# Reviewing a minibinder against an RNA 2',3'-cyclic phosphodiesterase

A phenylalanine on one of the target's strands marks this site, lying where the second helix of a 75-residue minibinder comes to rest. The target is an RNA 2',3'-cyclic phosphodiesterase from Chitinibacteraceae, possibly a single domain of it.

Target sequence: MRLFIGLEPPQPVRKAITAERKRLHALLGGRPTADYNLHLTLAFVGATDVHTAQRLQALIATIDRPRFAVDLDIAGNFRDGAIVWLGSSTPPAGLEALAGELRSAMDAAGITFDPLPFAPHVTLMRKGAPVTETLAAPIRWPVEHLVLYVSESTPHGVRYRPLYRHALK

Starting binder: GPFTREQLKEGLRGFILRVRRKFKRDNGRIPTPEELYAELVPAVKDITDFQGIVLDERMLSLLKEVFEEVMRELS

Predicted starting complex, target first:
């Protein structure tokens, strides 16, 4: 099973992100992210076994962090538009603290996770075009849960399925 | 790119130390640099595939350069 830990946008936030994705896709092209796959990744674990998945769920259950809000206010890209995303020009301290605590706990438990730096974003589409834009209407995302996801291959592409939702305080 | 060379170096250092601890636990010895690199490349490929980014030769060259720098500092 291929696992990651992330944030799941609640329905009003998902709708707002989808509206921006449709607008930007009309301008930039590319392959849009399905609505049900919209997320912000905190840590990518990758291919692992059921024992590690149970350890991750137990680890996540111990996290006692406050809720926070993310303001998605910029559209940007990686690799000359290979990835077009929404992000925050002012990531809240709570987001960085949550990701840091999670990664430290995984390291202490001996659970390997991705080697790349934390760069919080919501992927809107792949194989688009370069963009740098301040959103006219920033999207406020009240973050209330931390989610353990499994990435599943289907005949119609990848689907991210929540395995465990952990409420923040 | 989306991160500085120093940010990449710090991430790789953390990853290398985690893999080294796991390898020692599982195998009773410290892995060689070649064994560590053999773990690193698939892990980077896995996350770039997850993100939808092609891991090209320029990125691979940078990865190897930074890996070798980290290994020198850890020795």
């Amino acid at each position: 099973m291929r696992l990651f830990i992330g944030l799941e946008p609640p329905q009003p936030v998902r709708k707002a992100i989808t509206a921006e994705r449709k607008r930007l896709h009309a301008l930039l092209g590319g392959r849009p992210t399905a609505d049900y796959n919209l997320h912000l990744t905190l840590a990518f674990v990758g291919a692992t076994d059921v024992h590690t998945a149970q350890r991750l769920q137990a680890l996540i259950a111990t996290i006692d962090r406050p809720r926070f809000a993310v303001d998605l206010d910029i559209a940007g890209n990686f690799r000359d538009g290979a990835i077009v995303w929404l992000g925050s020009s002012t990531p809240p301290a709570g987001l960085e603290a949550l990701a840091g605590e999670l990664r430290s706990a995984m390291d202490a438990a001996g659970i390997t996770f991705d080697p790349l730096p934390f760069a919080p974003h919501v992927t809107l589409m792949r194989k688009g075009a370069p963009v740098t834009e301040t959103l006219a209407a920033p999207i406020r995302w009240p973050v209330e849960h931390l989610v353990l996801y499994v990435s599943e291959s289907t005949p119609h592409g990848v689907r991210y399925r929540p395995l465990y939702r952990h409420a923040l305080k | 790119g989306p991160f500085t060379r120093e940010q990449l170096k710090e991430g790789l250092r953390g990853f290398i130390l985690r893999v080294r601890r796991k390898f020692k636990r599982d195998n009773g010895r410290i892995p060689t640099p070649e064994e560590l690199y053999a773990e690193l490349v698939p892990a980077v490929k896995d996350i770039t595939d997850f993100q939808g980014i092609v891991l090209d030769e320029r990125m691979l060259s940078l990865l190897k350069e930074v890996f070798e720098e980290v290994m020198r500092e850890l020795s």

That phenylalanine is target Phe44, and the binder's Asp46, Ile47 and Phe50 all lie against it. The binder's first helix runs along the target loop from Phe113 to Pro117, and the start of its third helix faces target Arg79.

Every structure here, and every gain, loss or tie in binding, is a computational estimate rather than a measurement. Each mutant carries one edit to the binder and is compared with the parent, the best design up to that point.

## 1. Phe15 to Met

The bottom line on Phe15 to Met is much poorer predicted binding. In the parent, this first-helix ring rests on target Pro115. With methionine, the binder cannot be placed reliably, so there are no new contacts to read. Aromatic faces stack well on proline, and a flexible chain may be a poor substitute despite being hydrophobic. Phe15 stays.

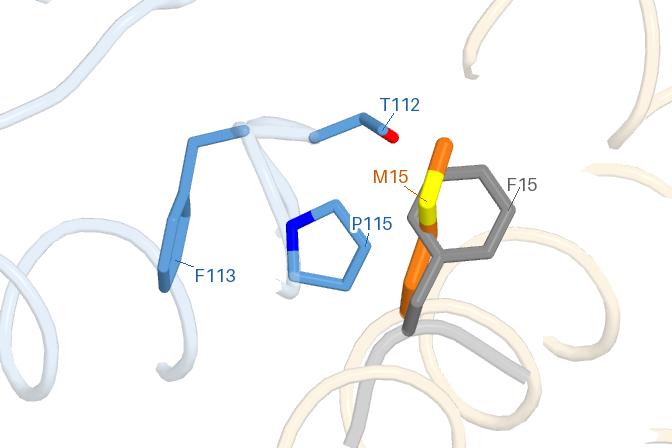
Phe15 to Met near target Thr112, Phe113 and Pro115, with the old side chain gray, the new one orange and the target's residues blue. These views use one predicted model apiece and draw its polar contacts as dashes; the text goes by what most predictions agree on, which may be fewer bonds.

## 2. Arg18 to Asn

Compared with the parent, Arg18 to Asn produces looser predicted binding. The arginine reaches from the first helix to lie against target Asp107 and Phe113, hydrogen-bonding to the latter's backbone. Asparagine hydrogen-bonds to Asp107 and touches target Thr112, but no longer reaches Phe113.

Elsewhere, the salt bridges from binder Arg21 to target Asp107 and from binder Asp56 to target Arg79 disappear. A long, positive side chain probably suits the area around Asp107 better than a short, neutral one. The edit is dropped.

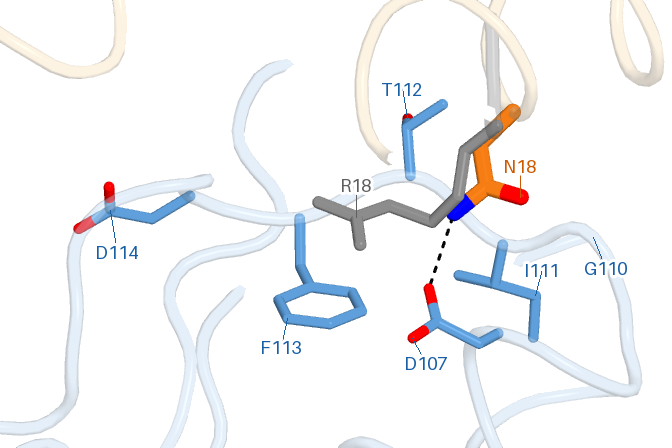
Arg18 to Asn beside target Asp107, Thr112 and Phe113.

## 3. Phe15 to His

If you make Phe15 to His in this binder, predicted binding goes up. Histidine sits on target Pro115 as phenylalanine did, while binder Arg18 loses its hydrogen bond to the backbone of target Phe113.

These contacts do not explain the gain. Taken with the methionine result, however, it suggests that the position wants a flat ring, and a smaller, more polar one may suit the nearby loop backbone. This mutant becomes the parent.

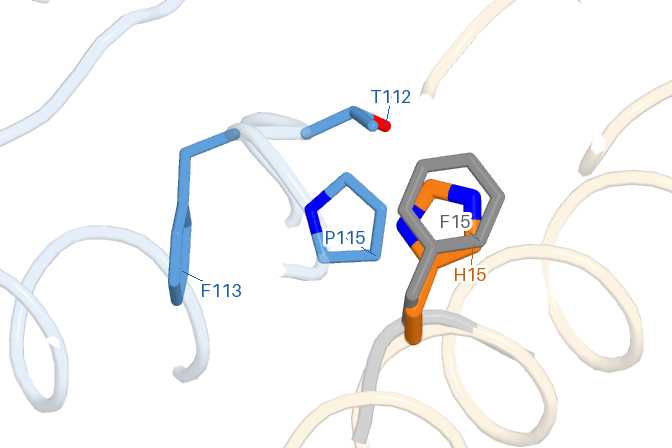
Phe15 to His with target Thr112, Phe113 and Pro115.

## 4. Gln7 to Glu

In the Gln7 to Glu mutant, the modelled interaction with the target is essentially preserved. Both side chains lie against target Pro117 from the first helix. They have nearly the same shape, which seems to matter more here than charge.

Binder His15 also forms a hydrogen bond to the backbone of target Phe113, with no net benefit. The parent keeps Gln7.

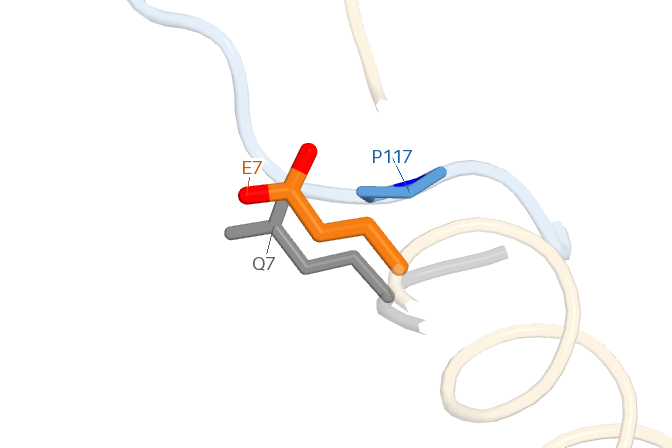
Gln7 to Glu next to target Pro117.

## 5. Phe50 to Leu

Assuming the binder acquires Phe50 to Leu, the complex is expected to be far less stable. Phe50 extends from the second helix into an aromatic cluster made of target Phe4, Phe44 and Tyr160, and its backbone hydrogen-bonds to target Arg126.

The leucine mutant yields no trustworthy placement. Leucine is hydrophobic too, but it probably lacks the reach and flat surface needed to meet those rings together. Phe50 is retained.

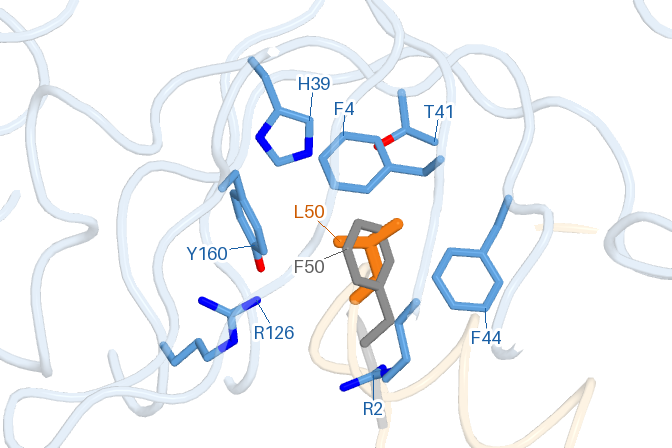
Phe50 to Leu among target Phe4, Phe44, Arg126 and Tyr160.

## 6. Met59 to Trp

Following Met59 to Trp, the target is predicted to be bound about as well as by the parent. Methionine, in the third helix, leans on target Arg79. Tryptophan keeps that contact and extends to target Leu116. There appears to be room for a large ring, but touching more of the target brings no clear reward, and the edit is not kept.

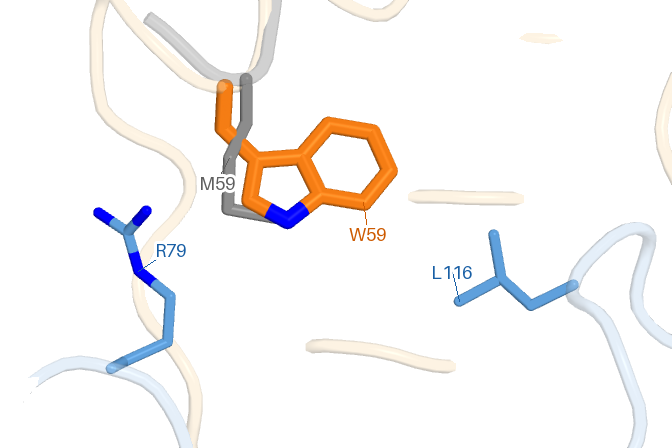
Met59 to Trp with target Arg79 and Leu116.

## 7. Asp46 to Tyr

For Asp46 to Tyr, the bottom line is far poorer predicted binding. This second-helix aspartate forms both a salt bridge and a backbone hydrogen bond with target Arg2, and it lies against target Phe44.

With tyrosine, no dependable arrangement of the complex emerges. The edit removes the negative charge and adds considerable bulk, and either could be responsible. Asp46 stays.

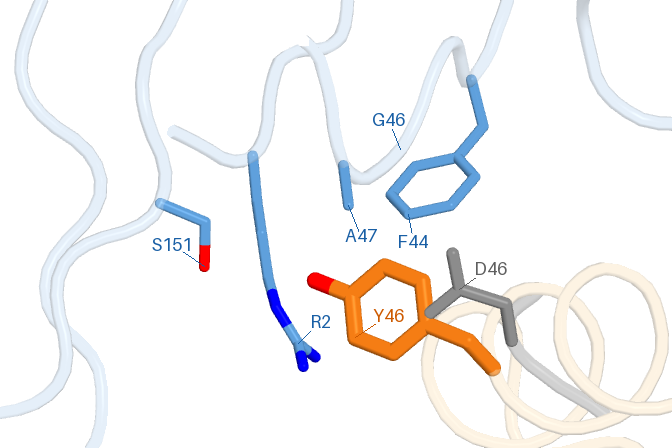
Asp46 to Tyr near target Arg2, Phe44, Gly46 and Ala47.

## 8. Arg58 to Asn

Set against the parent, Arg58 to Asn gives roughly equivalent computed binding. The arginine, in the third helix, holds its positive charge close to that of target Arg79. Asparagine removes this pairing and makes no consistent target contact of its own, while the bond from binder His15 to target Phe113 appears again.

Any repulsion between the arginines is probably weak, as it can be when solvent screens flexible side chains. The parent is unchanged.

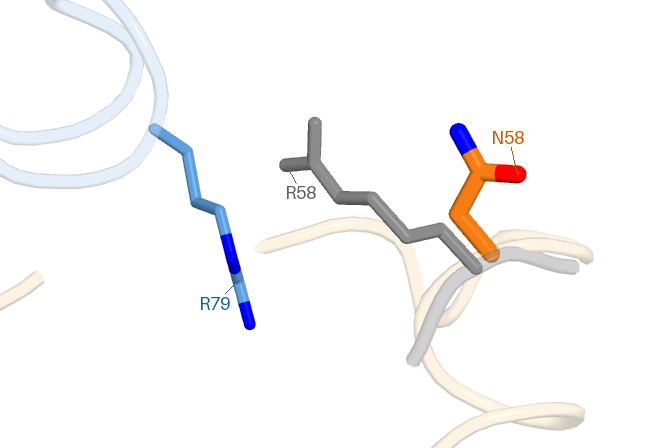
Arg58 to Asn near target Arg79.

## 9. Phe3 to Tyr

Make Phe3 to Tyr, and predicted binding stays about where it was. In the loop before the first helix, Phe3 rests on target Pro117. Tyrosine does the same and also touches target Leu116. Elsewhere, binder Phe50 meets target Thr41, and His15 bonds to the target's Phe113 backbone.

The ring presumably does the useful work, with the hydroxyl simply tolerated. Phe3 remains.

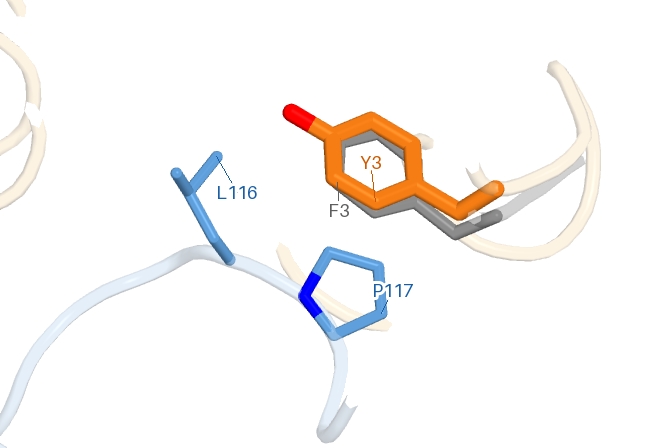
Phe3 to Tyr against target Leu116 and Pro117.

## 10. Gln51 to Lys

In the Gln51 to Lys mutant, the predicted interaction is greatly weakened. Gln51, at the end of the second helix, hydrogen-bonds through its backbone to target Arg126. Lysine instead makes a salt bridge with target Asp114 and touches target Leu116.

The binder's His15 and Arg18 gain bonds to the target's Phe113 backbone, but its Leu40, Ile47 and Ile53 lose touch with target Pro115, Leu116 and Phe78, respectively. A charge may be costly to bury here, even with a partner, and it may shift the binder's seating. The edit is discarded.

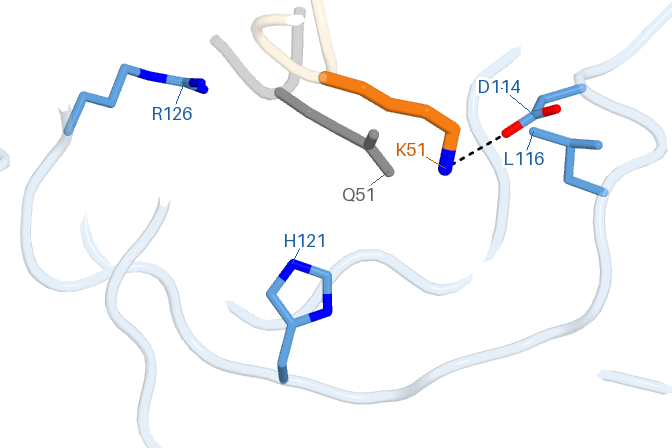
Gln51 to Lys among target Asp114, Leu116, His121 and Arg126.

## 11. Phe50 to Val

Should the binder acquire Phe50 to Val, the complex is expected to be much less stable. As with leucine, no reliable placement is found. Valine is shorter still, so it is unlikely to span target Phe4, Phe44 and Tyr160, and its branching near the backbone is unfavorable in a helix. Both replacements point to a need for the large aromatic ring, which the parent keeps.

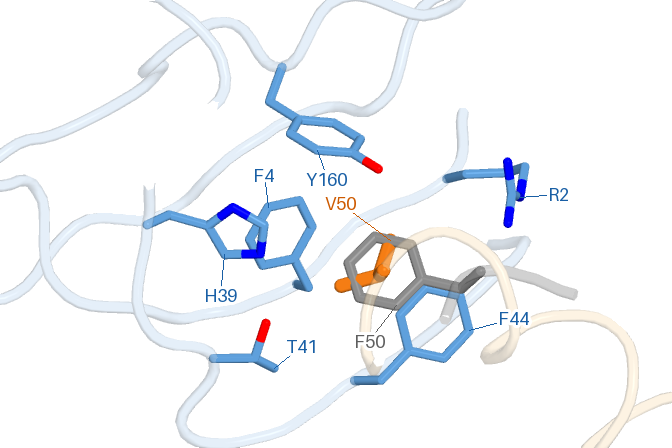
Phe50 to Val with target Phe4, Thr41, Phe44 and Tyr160.

## 12. Arg58 to Trp

After Arg58 to Trp, the target is predicted to be bound far worse than by the parent. Tryptophan removes the positive charge near target Arg79 and finds no lasting partner on the target. The binder's Leu40, Ile47 and Ile53 lose the same contacts as in the Lys51 mutant, while its Phe3 and Lys22 pick up target Ala119 and Thr112.

Asparagine removes the charge without a penalty, so the likelier cause is the bulky ring disturbing the binder's shape or seating. Arg58 stays.

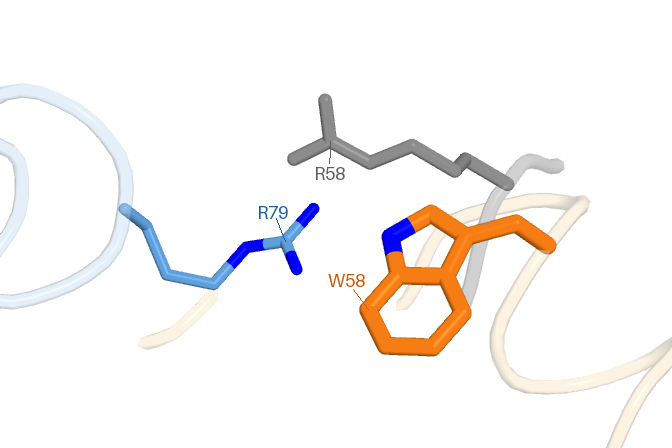
Arg58 to Trp near target Arg79.

## 13. Leu8 to Met

The verdict on Leu8 to Met is poorer predicted binding. From the first helix, leucine only grazes target Leu116 and Pro117, and methionine grazes Pro117 alone. Binder Phe3 gains target Ala119, while binder Ile53 loses target Phe78.

So small a change in direct contact hardly explains the result. Leucine may instead help hold the binder's helices in position, and it is retained.

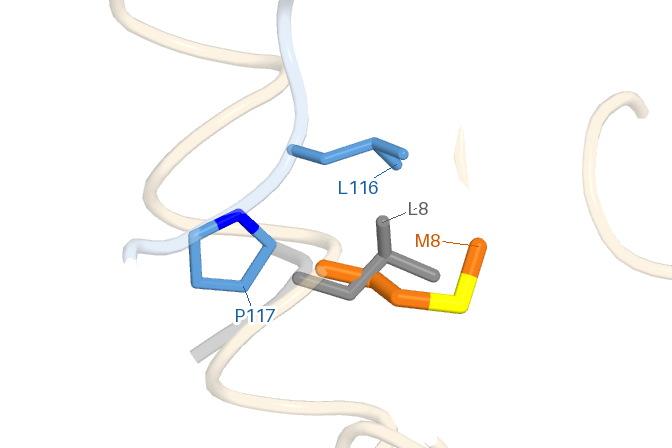
Leu8 to Met beside target Leu116 and Pro117.

## 14. Gln7 to Val

Relative to the parent, Gln7 to Val produces looser modelled binding. Valine touches target Pro117 just as glutamine does, so the contacts offer no explanation. Since glutamate is tolerated, the position may prefer a longer, polar side chain that sits comfortably in a helix. The edit is dropped.

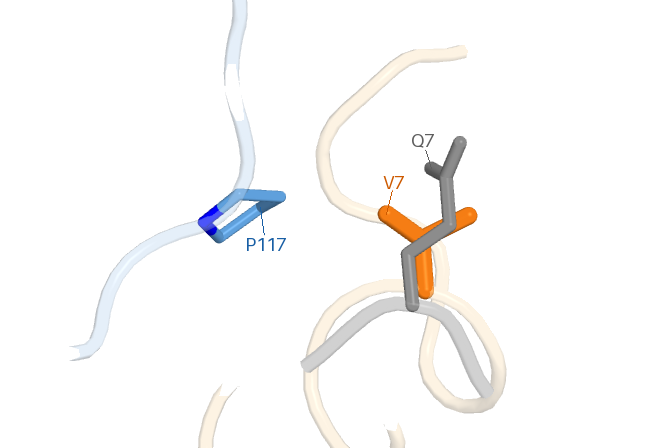
Gln7 to Val next to target Pro117.

## 15. Phe3 to Arg

If you change Phe3 to Arg, predicted binding goes down. The arginine touches target Leu116 but gives up the ring's contact with target Pro117, and binder Ile53 comes away from target Phe78. Tyrosine keeps the proline contact and holds level, which supports the idea that this nonpolar patch prefers an aromatic face to a flexible, charged chain. Phe3 stays.

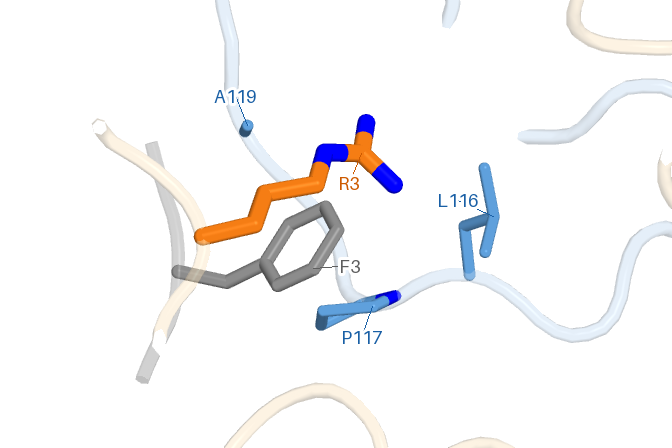
Phe3 to Arg with target Leu116, Pro117 and Ala119.

## 16. Leu12 to Arg

With Leu12 to Arg, the computed interaction is severely weakened. Leu12, in the first helix, only brushes target Pro115, yet the mutant cannot be placed on the target with confidence. The leucine may belong mainly to the binder's hydrophobic core, where a charge would disrupt the fold that presents the interface. It is left in place.

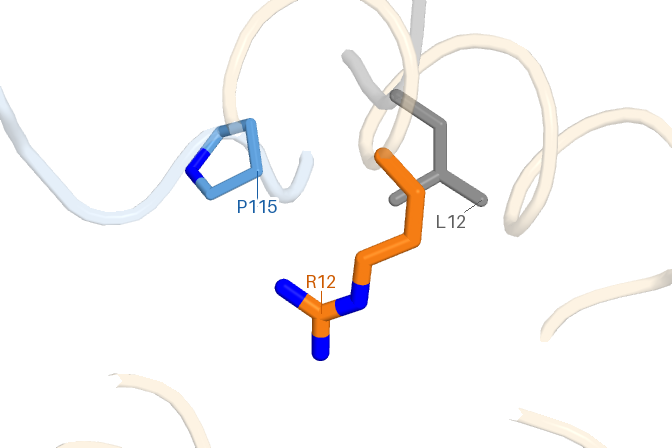
Leu12 to Arg near target Pro115.

## 17. Asp56 to Glu

Assuming the binder acquires Asp56 to Glu, the complex is expected to be far more stable. Asp56, at the start of the third helix, forms a salt bridge with target Arg79, whereas glutamate has no persistent target contact.

The rest of the interface shifts. Binder Phe3 reaches target Ala119, and Arg25 comes near the like-charged target Arg55. Binder Leu40 leaves target Pro115, and the backbone bonds from Asp46 and Gln51 to target Arg2 and Arg126 are lost. His15 bonds to target Phe113, but it also does so in several weaker mutants.

None of this explains so large a gain. The longer side chain may alter the turn into the third helix and let the binder settle differently. This mutant becomes the parent.

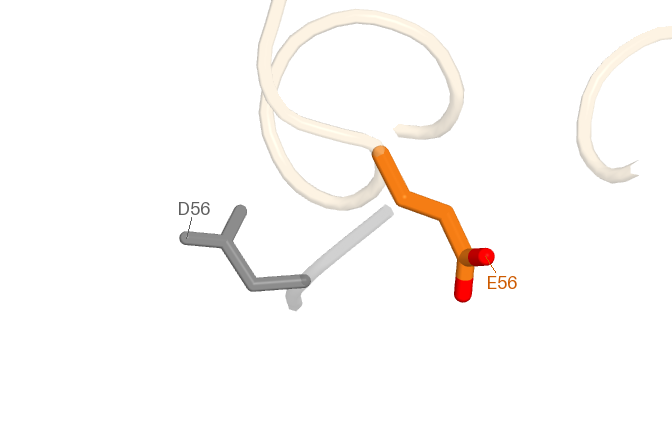
Asp56 to Glu, with the old binder laid onto the new pose and no target residue close enough to be drawn.

## 18. Gln51 to Phe

Following Gln51 to Phe, the target is predicted to be bound better than by the parent. In this parent, glutamine lies against target Leu116. Phenylalanine keeps that contact and also reaches target Thr41, Phe44 and Asp114, while binder Ile53 and Met59 come away from Leu116.

The ring appears to fill the space between the target's strands and its loop, extending the aromatic packing of its neighbor Phe50. Lysine's poor result, though on an earlier parent, also fits a space that prefers nonpolar bulk to positive charge. The edit is carried forward.

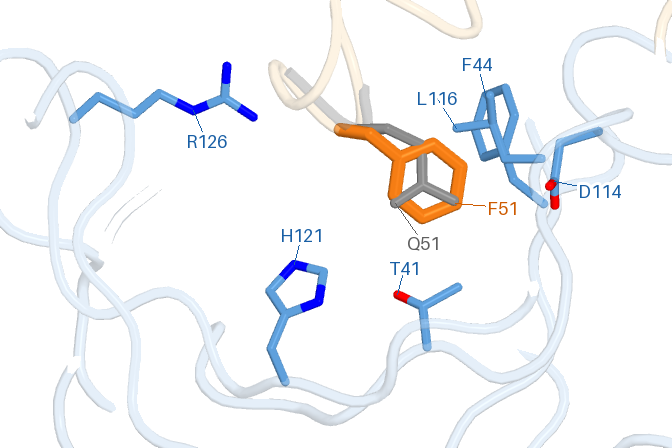
Gln51 to Phe among target Thr41, Phe44, Asp114 and Leu116.

## The resulting design

The best design combines Phe15 to His, Asp56 to Glu and Gln51 to Phe. It is predicted to bind far better than the starting binder, and its interface is modelled with confidence.

Final binder: GPFTREQLKEGLRGHILRVRRKFKRDNGRIPTPEELYAELVPAVKDITDFFGIVLEERMLSLLKEVFEEVMRELS

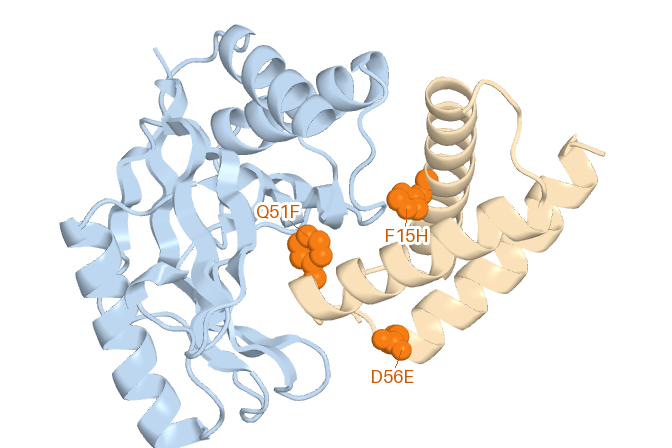
The whole final complex, with the target pale blue, the binder pale orange and the side chains that differ from the start shown as orange spheres.

## What this target wants

The predictions favor an aromatic center on the binder's second helix: Phe50 against target Phe4, Phe44 and Tyr160, with Phe51 bridging target Phe44 and Leu116. They also favor keeping Asp46 paired with target Arg2. Binder Ile47 and Asp49 add packing and another salt bridge in the final model, though neither is tested.

Along the target's loop, the favored choices are histidine at binder position 15 on Pro115, and phenylalanine or tyrosine at position 3 on Pro117. Position 7 takes glutamine or glutamate, and Arg18 is preferred to asparagine near target Asp107. Leu8 and Leu12 are worth keeping despite their faint contacts.

Near target Arg79, the predictions favor Glu56 in the binder even without a salt bridge, and they tolerate Asn58 or Trp59. They argue against replacing the rings at binder positions 3, 15 and 50 with non-aromatic chains, against positive charge at 12 or 51, against valine at 7, and against bulky rings at 46 or 58.